# An antibody Fv against the conjugal transfer protein TraD

The target, TraD from Alphaproteobacteria (possibly a single domain of it): MKRRERTRQLIELGGLVAKAGLVELTDDDRAVIFGLLTSAAATLQGEDRDQALVLWRRRGKRAFGNERDG

The starting antibody Fv: VH: QVHLVQSGAEVKKPGASVKVSCKASGYNFTYHDIHWVRQAPGQRLEWMGWIDPNNGKTRYSQKFQDRVTITRDTSASTAYMELSSLRSEDTAVYYCALEYYYDDIDTLDIWGQGTMVTVSS VL: DIVMTQSPDSLAVSLGERATINCKSSQNLLNSLDRKNQLAWYQQKPGQPPKLLFYWASTRESGVPDRFSGSGSGTDFTLTISSLQAEDVAVYYCHQDLSLPYTFGGGTKVEIK

The two are predicted to dock like this:
Amino acid sequence: MKRRERTRQLIELGGLVAKAGLVELTDDDRAVIFGLLTSAAATLQGEDRDQALVLWRRRGKRAFGNERDG
Amino acid sequence: QVHLVQSGAEVKKPGASVKVSCKASGYNFTYHDIHWVRQAPGQRLEWMGWIDPNNGKTRYSQKFQDRVTITRDTSASTAYMELSSLRSEDTAVYYCALEYYYDDIDTLDIWGQGTMVTVSS
Amino acid sequence: DIVMTQSPDSLAVSLGERATINCKSSQNLLNSLDRKNQLAWYQQKPGQPPKLLFYWASTRESGVPDRFSGSGSGTDFTLTISSLQAEDVAVYYCHQDLSLPYTFGGGTKVEIK
């Protein structure tokens, strides 16, 4: 049960990569996908962290809302 | 239409707690964060925190972090703000507000009517 | 926290004349990631919640009259009412939504002279 829940959570997180279009845009190049994720992590470790979290939350919420309600 | 309707005015003594409700309508309650902002008489607006109604995640202003609790009841489409250990300085109008993400506006654009909380001996 | 400083605290202007309200932030409000100035203006009348006038410093909210304009960037911002009307009597607030905690200016009360 708990192993299946953890696996589902990891699949859902990975699904965000596909939903953002990154599989298609990079031709599923995993080195490129990992590079962009580590670059985003570097931004969150730097001086722009607070403004990045606010901005990215807005963008993510808009993307989810547009998909469900148009 | 998107509406936020708040509970009525409250009068409290120092040391008590107050819980203000904010009922949302006209949109899917879980899709937009609910913010709480207060305004003491003749003073500036002051942000207190927000809640994501989808998962209950909260973020509080450091000033209020020890005394504020923001919650929600998704079945009632209602958010709540509770402020404990009240002082006379907490006399203010308390607003709920939201950033309506579907409008692509990067600020608080929909506000409740406000709830006056008076703290007096 | 980002400190927002408005000037003047109050302003008396004759009907039809220009009202100018200034707002200064303690930090640059330009979000380096999307190049938007995260500054909003609100109008508040007695007994009412704030009403949004501008976001991104200069983008007018729907229904806001043309006599209102917002300008500025970085740390210096201005709200201008080109021809003051009786219904414009209110307190005006600037607000930053760049980073948490969100903060507001001290307000500028606009009155008819």

The site was mostly helical. The heavy-chain loops faced a basic stretch comprising the target's Arg57, Arg58, Lys61, Arg62 and Arg68. The light-chain loops reached target Arg58, a polar patch at Asp48, Asp50 and Gln51, and a nonpolar patch at Ala52, Leu55 and Trp56. Numbering runs sequentially along each chain, not by an antibody convention.

All structures and outcomes here are model predictions, and none was checked by experiment. Each trial was compared with the parent, the best design up to that point.

## The two ends of the site

Trial 1 changed heavy-chain tyrosine 101 to isoleucine, heavy-chain isoleucine 105 to tyrosine and light-chain leucine 33 to tyrosine. Predicted binding was far weaker. In the parent, Tyr101 lay against target Arg58 and Lys61, Ile105 made a backbone hydrogen bond to Arg62, and Leu33 covered the nonpolar patch. The variant could not be placed reliably, so no one substitution could be blamed.

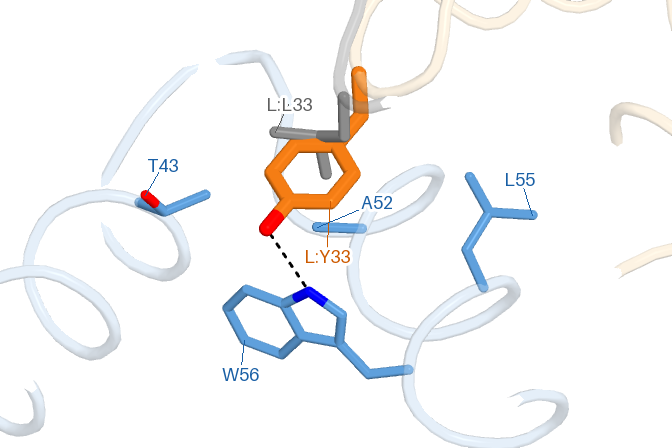
Light-chain leucine 33 to tyrosine beside target Ala52, Leu55 and Trp56, with the old side chain gray, the new one orange and the target blue. In every panel, a dashed line is a polar contact in that particular model; the text counts only contacts that most of the models share.

In trial 2, heavy-chain tyrosine 31 to phenylalanine and light-chain serine 32 to valine scored about level with the parent, which was kept. Both removed a hydroxyl. Position 31 left target Arg68 for Lys61, Phe64 and Gly65, while Val32 lost the hydrogen bond to target Asp48 but held its backbone bond to Gln51. Gains and losses may have balanced.

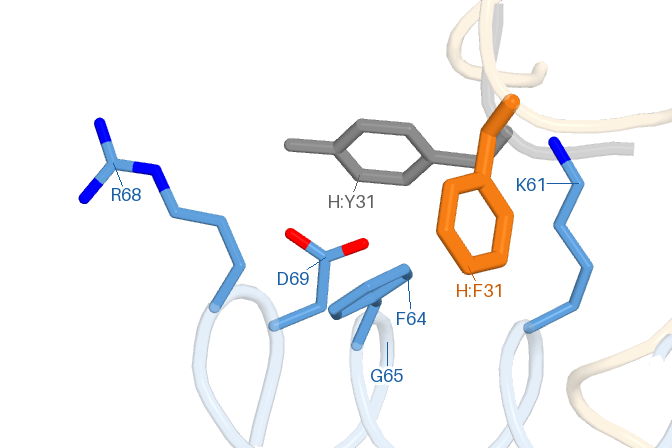
Heavy-chain tyrosine 31 to phenylalanine, with target Lys61, Phe64, Gly65 and Arg68.

Trial 3 made three light-chain substitutions: leucine 33 to isoleucine, aspartate 34 to asparagine and glutamine 38 to lysine. The set was expected to hurt badly, and it gave no dependable binding geometry. Leu33 and Asp34 had both touched target Leu55, and Gln38 had hydrogen-bonded to Arg58. A lysine might repel that arginine, although its effect was not isolated.

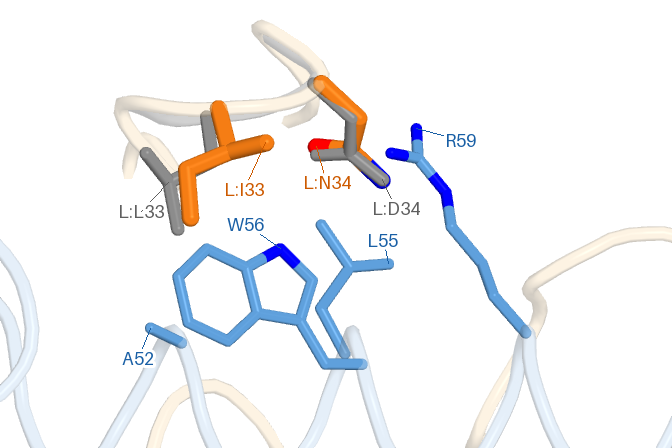
Light-chain leucine 33 to isoleucine and aspartate 34 to asparagine, near target Leu55, Trp56 and Arg59.

## The heavy chain and the basic stretch

With heavy-chain isoleucine 105 to histidine and aspartate 106 to glutamine, trial 4 left predicted binding about the same and was not carried forward. His105 made no lasting contact. Neutral Gln106 stayed against target Arg58 but gave up the salt bridge to Arg62, and heavy-chain Tyr31 lost its hydrogen bond to Arg68. These bonds therefore seemed dispensable in this parent.

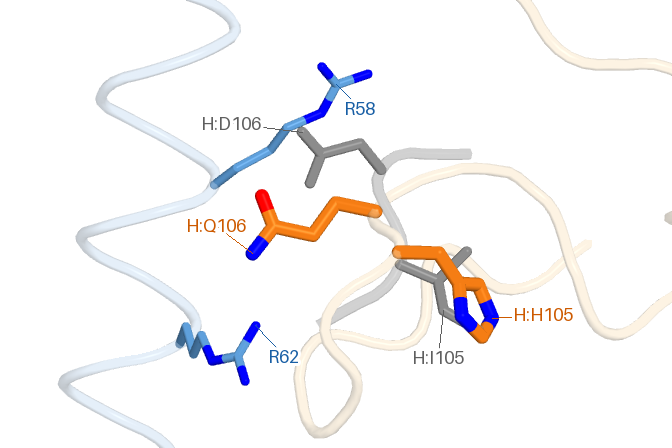
Heavy-chain aspartate 106 to glutamine and isoleucine 105 to histidine, with target Arg58 and Arg62.

Trial 5, heavy-chain aspartate 33 to tyrosine with isoleucine 105 to leucine, was expected to be a much weaker binder. Its position on the target was uncertain. Asp33 had formed a salt bridge with target Arg57, and since position 105 had tolerated histidine, trading that charge for a bulky ring was the likelier cause.

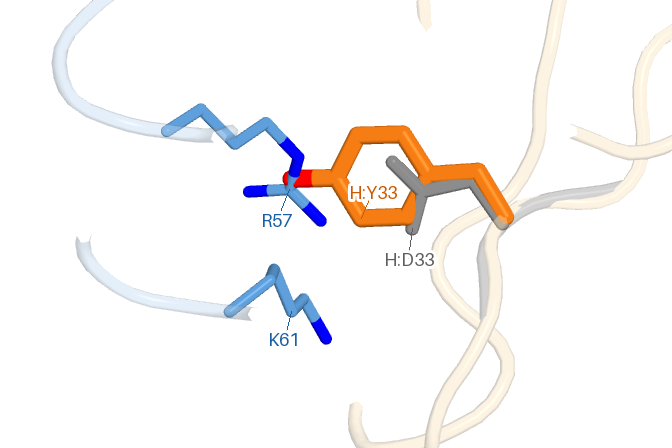
Heavy-chain aspartate 33 to tyrosine, with the variant laid onto the parent's pose beside target Arg57 and Lys61.

Trial 6 changed heavy-chain glutamate 99 to histidine, tyrosine 102 to asparagine and aspartate 106 to tyrosine. It scored below the parent and had no well-defined docked arrangement. The acids had paired with target Arg58 and Arg62, and Tyr102 had reached Gly65 and Asp69. Removing so much negative charge opposite a basic helix plausibly contributed.

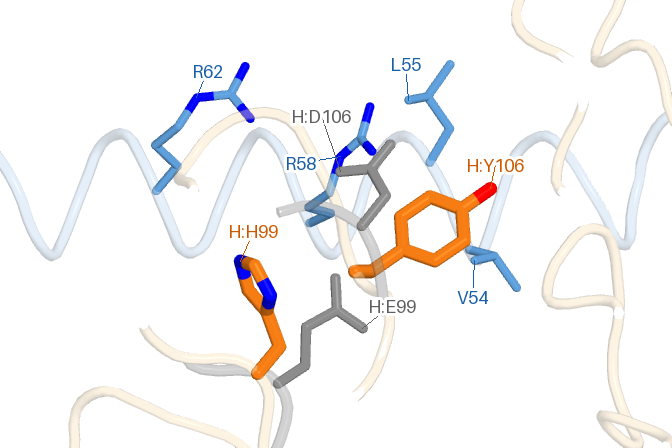
Heavy-chain aspartate 106 to tyrosine and glutamate 99 to histidine, near target Arg58 and Arg62.

In trial 7, heavy-chain threonine 30 to tryptophan, tyrosine 31 to glutamine and tryptophan 50 to glutamine were together expected to make little difference. The parent stayed. Trp30 took over the packing on target Arg68, and Gln31 hydrogen-bonded to the backbone of Lys61. Gln50 only grazed Arg57, where the tryptophan had rested, perhaps offsetting those additions.

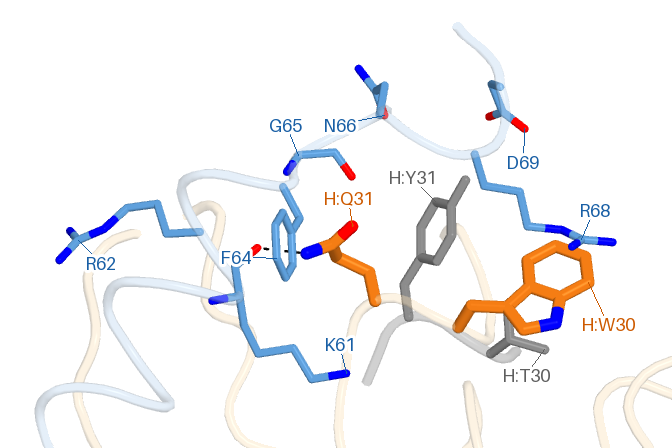
Heavy-chain tyrosine 31 to glutamine and threonine 30 to tryptophan, with target Lys61, Gly65 and Arg68.

Trial 8 paired heavy-chain tyrosine 31 to leucine with aspartate 104 to lysine. Predicted binding was stronger, and this design became the parent. Leu31 still packed against target Arg68, without the hydrogen bond, while Lys104 replaced a salt bridge to Arg62 with a close approach of like charges. Neither change explained the gain. A rearrangement of the loop may have mattered, since heavy-chain Tyr102 moved onto target Arg58, Lys61 and Arg62 as Tyr101 withdrew.

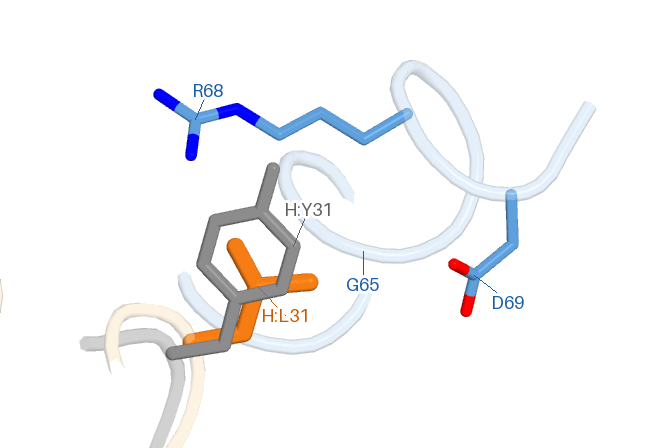
Heavy-chain tyrosine 31 to leucine, near target Gly65, Arg68 and Asp69.

## The light-chain patches and the heavy-chain rim

Light-chain leucine 33 to phenylalanine and leucine 100 to proline made up trial 9, which scored far below the new parent. Phe33 spread beyond target Ala52 and Leu55 to Thr43, Asp48 and Gln51, and Pro100, like the leucine, scarcely reached Val54. Heavy-chain Lys104 left Arg62. Wider contact was thus no guarantee of a better fit; the ring may have shifted the docking, or proline may have strained its loop.

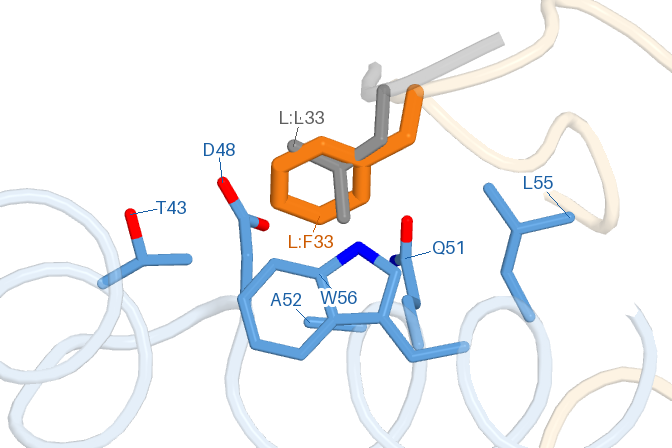
Light-chain leucine 33 to phenylalanine, among target Thr43, Asp48, Gln51, Ala52 and Leu55.

Trial 10 combined heavy-chain leucine 31 to glutamate with light-chain leucine 98 to threonine and serine 99 to lysine, and was expected to hurt. Glu31 gained a salt bridge to target Arg68, but the smaller Thr98 lost the packing on Gln51, and Lys99 touched Asp50 without forming an ion pair. Heavy-chain Asp103 and Lys104 also lost their contacts with target Arg59 and Arg62, which may have outweighed the new bridge.

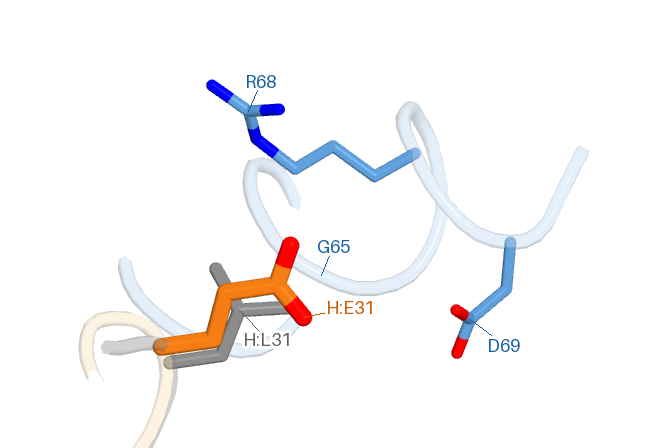
Heavy-chain leucine 31 to glutamate, with target Gly65, Arg68 and Asp69.

Trial 11 changed heavy-chain leucine 31 to arginine, light-chain serine 32 to asparagine and light-chain leucine 98 to threonine. It scored on a par with the parent and was set aside. Arg31 left target Arg68 and made only glancing contacts, while Asn32 reproduced the serine's hydrogen bonds. Thr98 again sat loosely, suggesting that it did not by itself account for the previous decline.

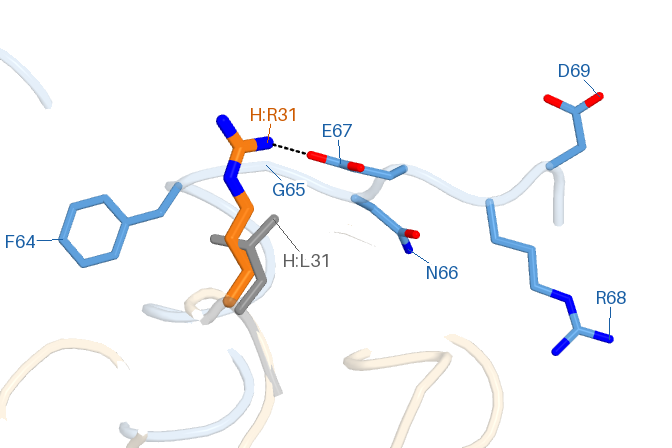
Heavy-chain leucine 31 to arginine, near target Phe64, Gly65 and Arg68.

For trial 12, heavy-chain aspartate 52 to glutamine joined light-chain serine 32 to arginine and leucine 33 to phenylalanine. The variant was expected to be a far weaker binder, and no trustworthy complex emerged. Neutral glutamine could not replace the salt bridges from Asp52 to target Arg57 and Lys61, and Phe33 had already accompanied a large drop. The effect of Arg32 could not be separated from these.

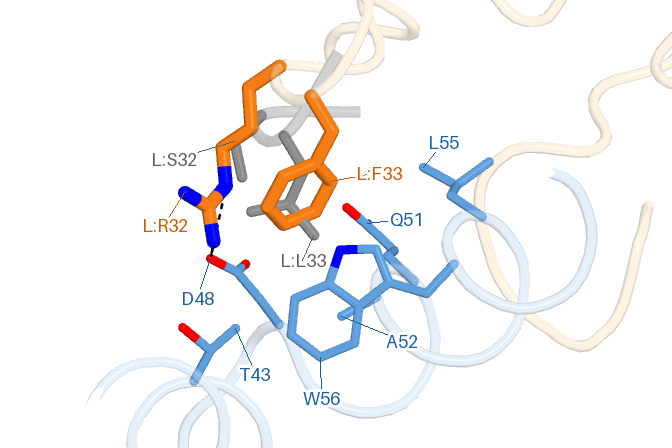
Light-chain leucine 33 to phenylalanine and serine 32 to arginine, with target Asp48, Gln51, Leu55 and Trp56.

Trial 13 made heavy-chain aspartate 106 to glutamate, light-chain serine 32 to threonine and light-chain leucine 33 to methionine. Predicted binding was weaker. Glu106 kept the aspartate's contacts with target Arg58, and Met33 covered the nonpolar patch, including Trp56. However, Thr32 lost the hydrogen bond to target Asp48, and heavy-chain Asp103 and Lys104 again disengaged. Even conservative substitutions could apparently disturb distant contacts.

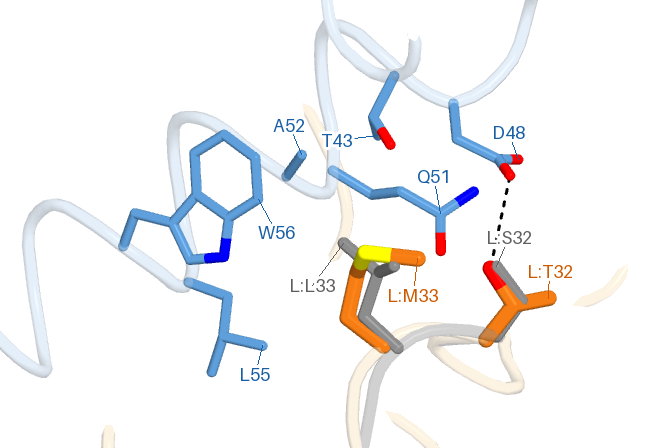
Light-chain leucine 33 to methionine and serine 32 to threonine, beside target Asp48, Ala52, Leu55 and Trp56.

In trial 14, light-chain serine 32 to alanine, aspartate 97 to asparagine and leucine 100 to glutamate scored far below the parent, leaving the binding mode unresolved. Valine had been tolerated at position 32, so the missing hydroxyl seemed an unlikely sole cause. Stronger suspects were the loss of the salt bridge from Asp97 to target Arg58 and the new charge near nonpolar Val54.

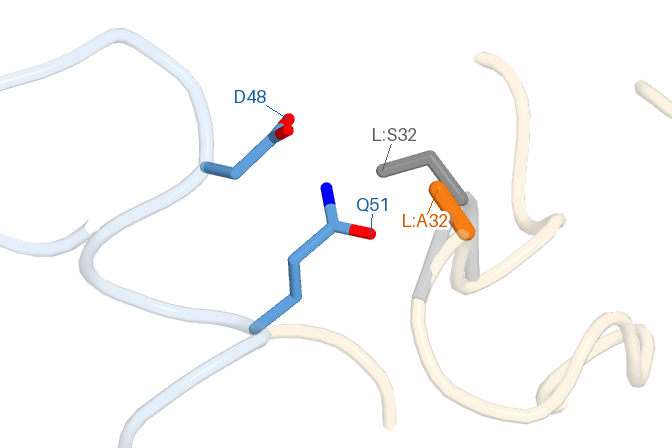
Light-chain serine 32 to alanine, with the variant laid onto the parent's pose beside target Asp48 and Gln51.

## Around Arg58 and the polar patch

Trial 15 brought together heavy-chain tyrosine 101 to leucine, light-chain glutamine 38 to asparagine and light-chain serine 99 to valine. These substitutions were expected to help, and all passed into the next parent. Position 101 had no steady contact before or after, and position 38 stayed at the fringe of target Arg58. Val99 extended the serine's packing from Asp50 to Gln51, and light-chain Asn31 gained a hydrogen bond to that glutamine's backbone. A snugger fit there may have contributed.

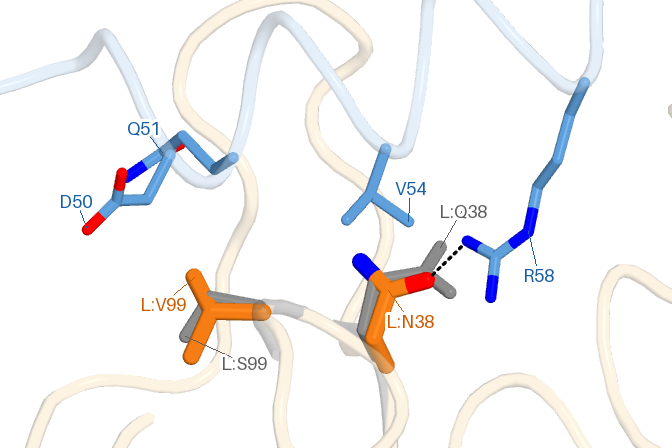
Light-chain serine 99 to valine and glutamine 38 to asparagine, with target Asp50, Gln51 and Arg58.

Trial 16 changed heavy-chain histidine 32 to tyrosine, heavy-chain aspartate 106 to glutamate and light-chain serine 32 to arginine. It scored above the parent and replaced it. Tyr32 packed on target Lys61, where histidine had made no steady contact. The longer Glu106 formed salt bridges to both Arg59 and Arg62, whereas aspartate had paired only with Arg59, and Arg32 paired with target Glu47 and Asp48. Heavy-chain Leu101 also settled onto Arg58 as Tyr102 withdrew. Charge matching plausibly helped, but Glu106 and Arg32 had each appeared in a poorer variant, so any benefit depended on context.

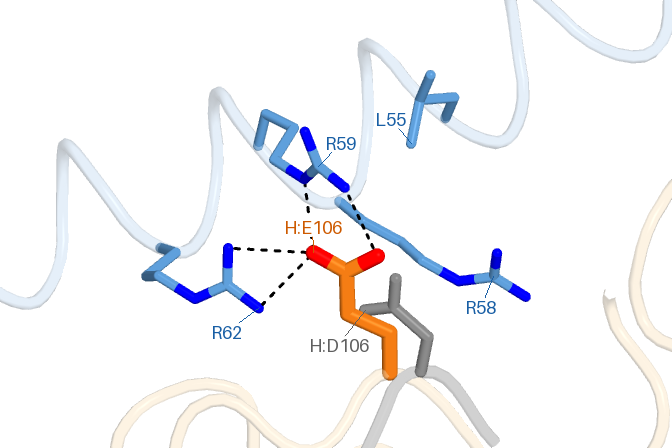
Heavy-chain aspartate 106 to glutamate, with target Arg58, Arg59 and Arg62.

## What the target wants from a binder

The best design carried the substitutions of trials 8, 15 and 16. It was expected to be a far stronger binder than the start, with moderate confidence in the modelled interface.

Its sequence: VH: QVHLVQSGAEVKKPGASVKVSCKASGYNFTLYDIHWVRQAPGQRLEWMGWIDPNNGKTRYSQKFQDRVTITRDTSASTAYMELSSLRSEDTAVYYCALEYLYDKIETLDIWGQGTMVTVSS VL: DIVMTQSPDSLAVSLGERATINCKSSQNLLNRLDRKNNLAWYQQKPGQPPKLLFYWASTRESGVPDRFSGSGSGTDFTLTISSLQAEDVAVYYCHQDLVLPYTFGGGTKVEIK

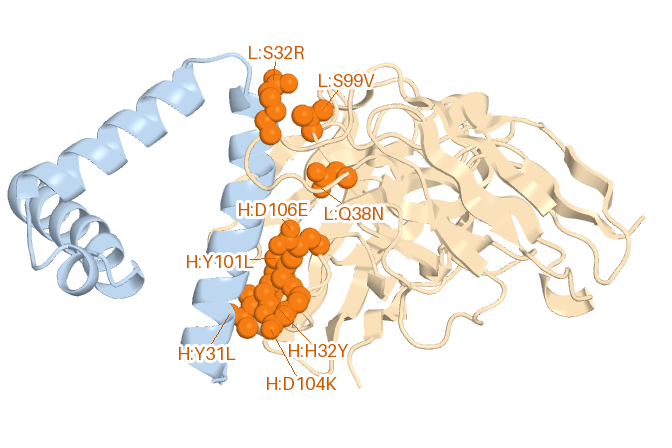
The final complex, with the target pale blue, the binder pale orange and the side chains that differ from the start as orange spheres.

The predictions favored an acidic core opposite the basic helix: heavy-chain Asp33 and Asp52 for target Arg57 and Lys61, and heavy-chain Glu99 with light-chain Asp97 for Arg58. Heavy-chain Glu106 extended this pairing to Arg59 and Arg62, while light-chain Arg32 matched the acidic Glu47 and Asp48.

Around these charges, the favored side chains packed closely: light-chain Leu33 on the nonpolar patch, light-chain Val99 beside target Gln51, and heavy-chain Tyr32 and Leu101 along the stems of the basic residues. The rim was more forgiving, with varied residues tolerated at heavy-chain position 31 and a lysine accepted at 104.

The changes to avoid were neutralizing the core acids and replacing light-chain Leu33, especially with an aromatic ring. Every variant that did either scored below its parent, although each also carried other substitutions.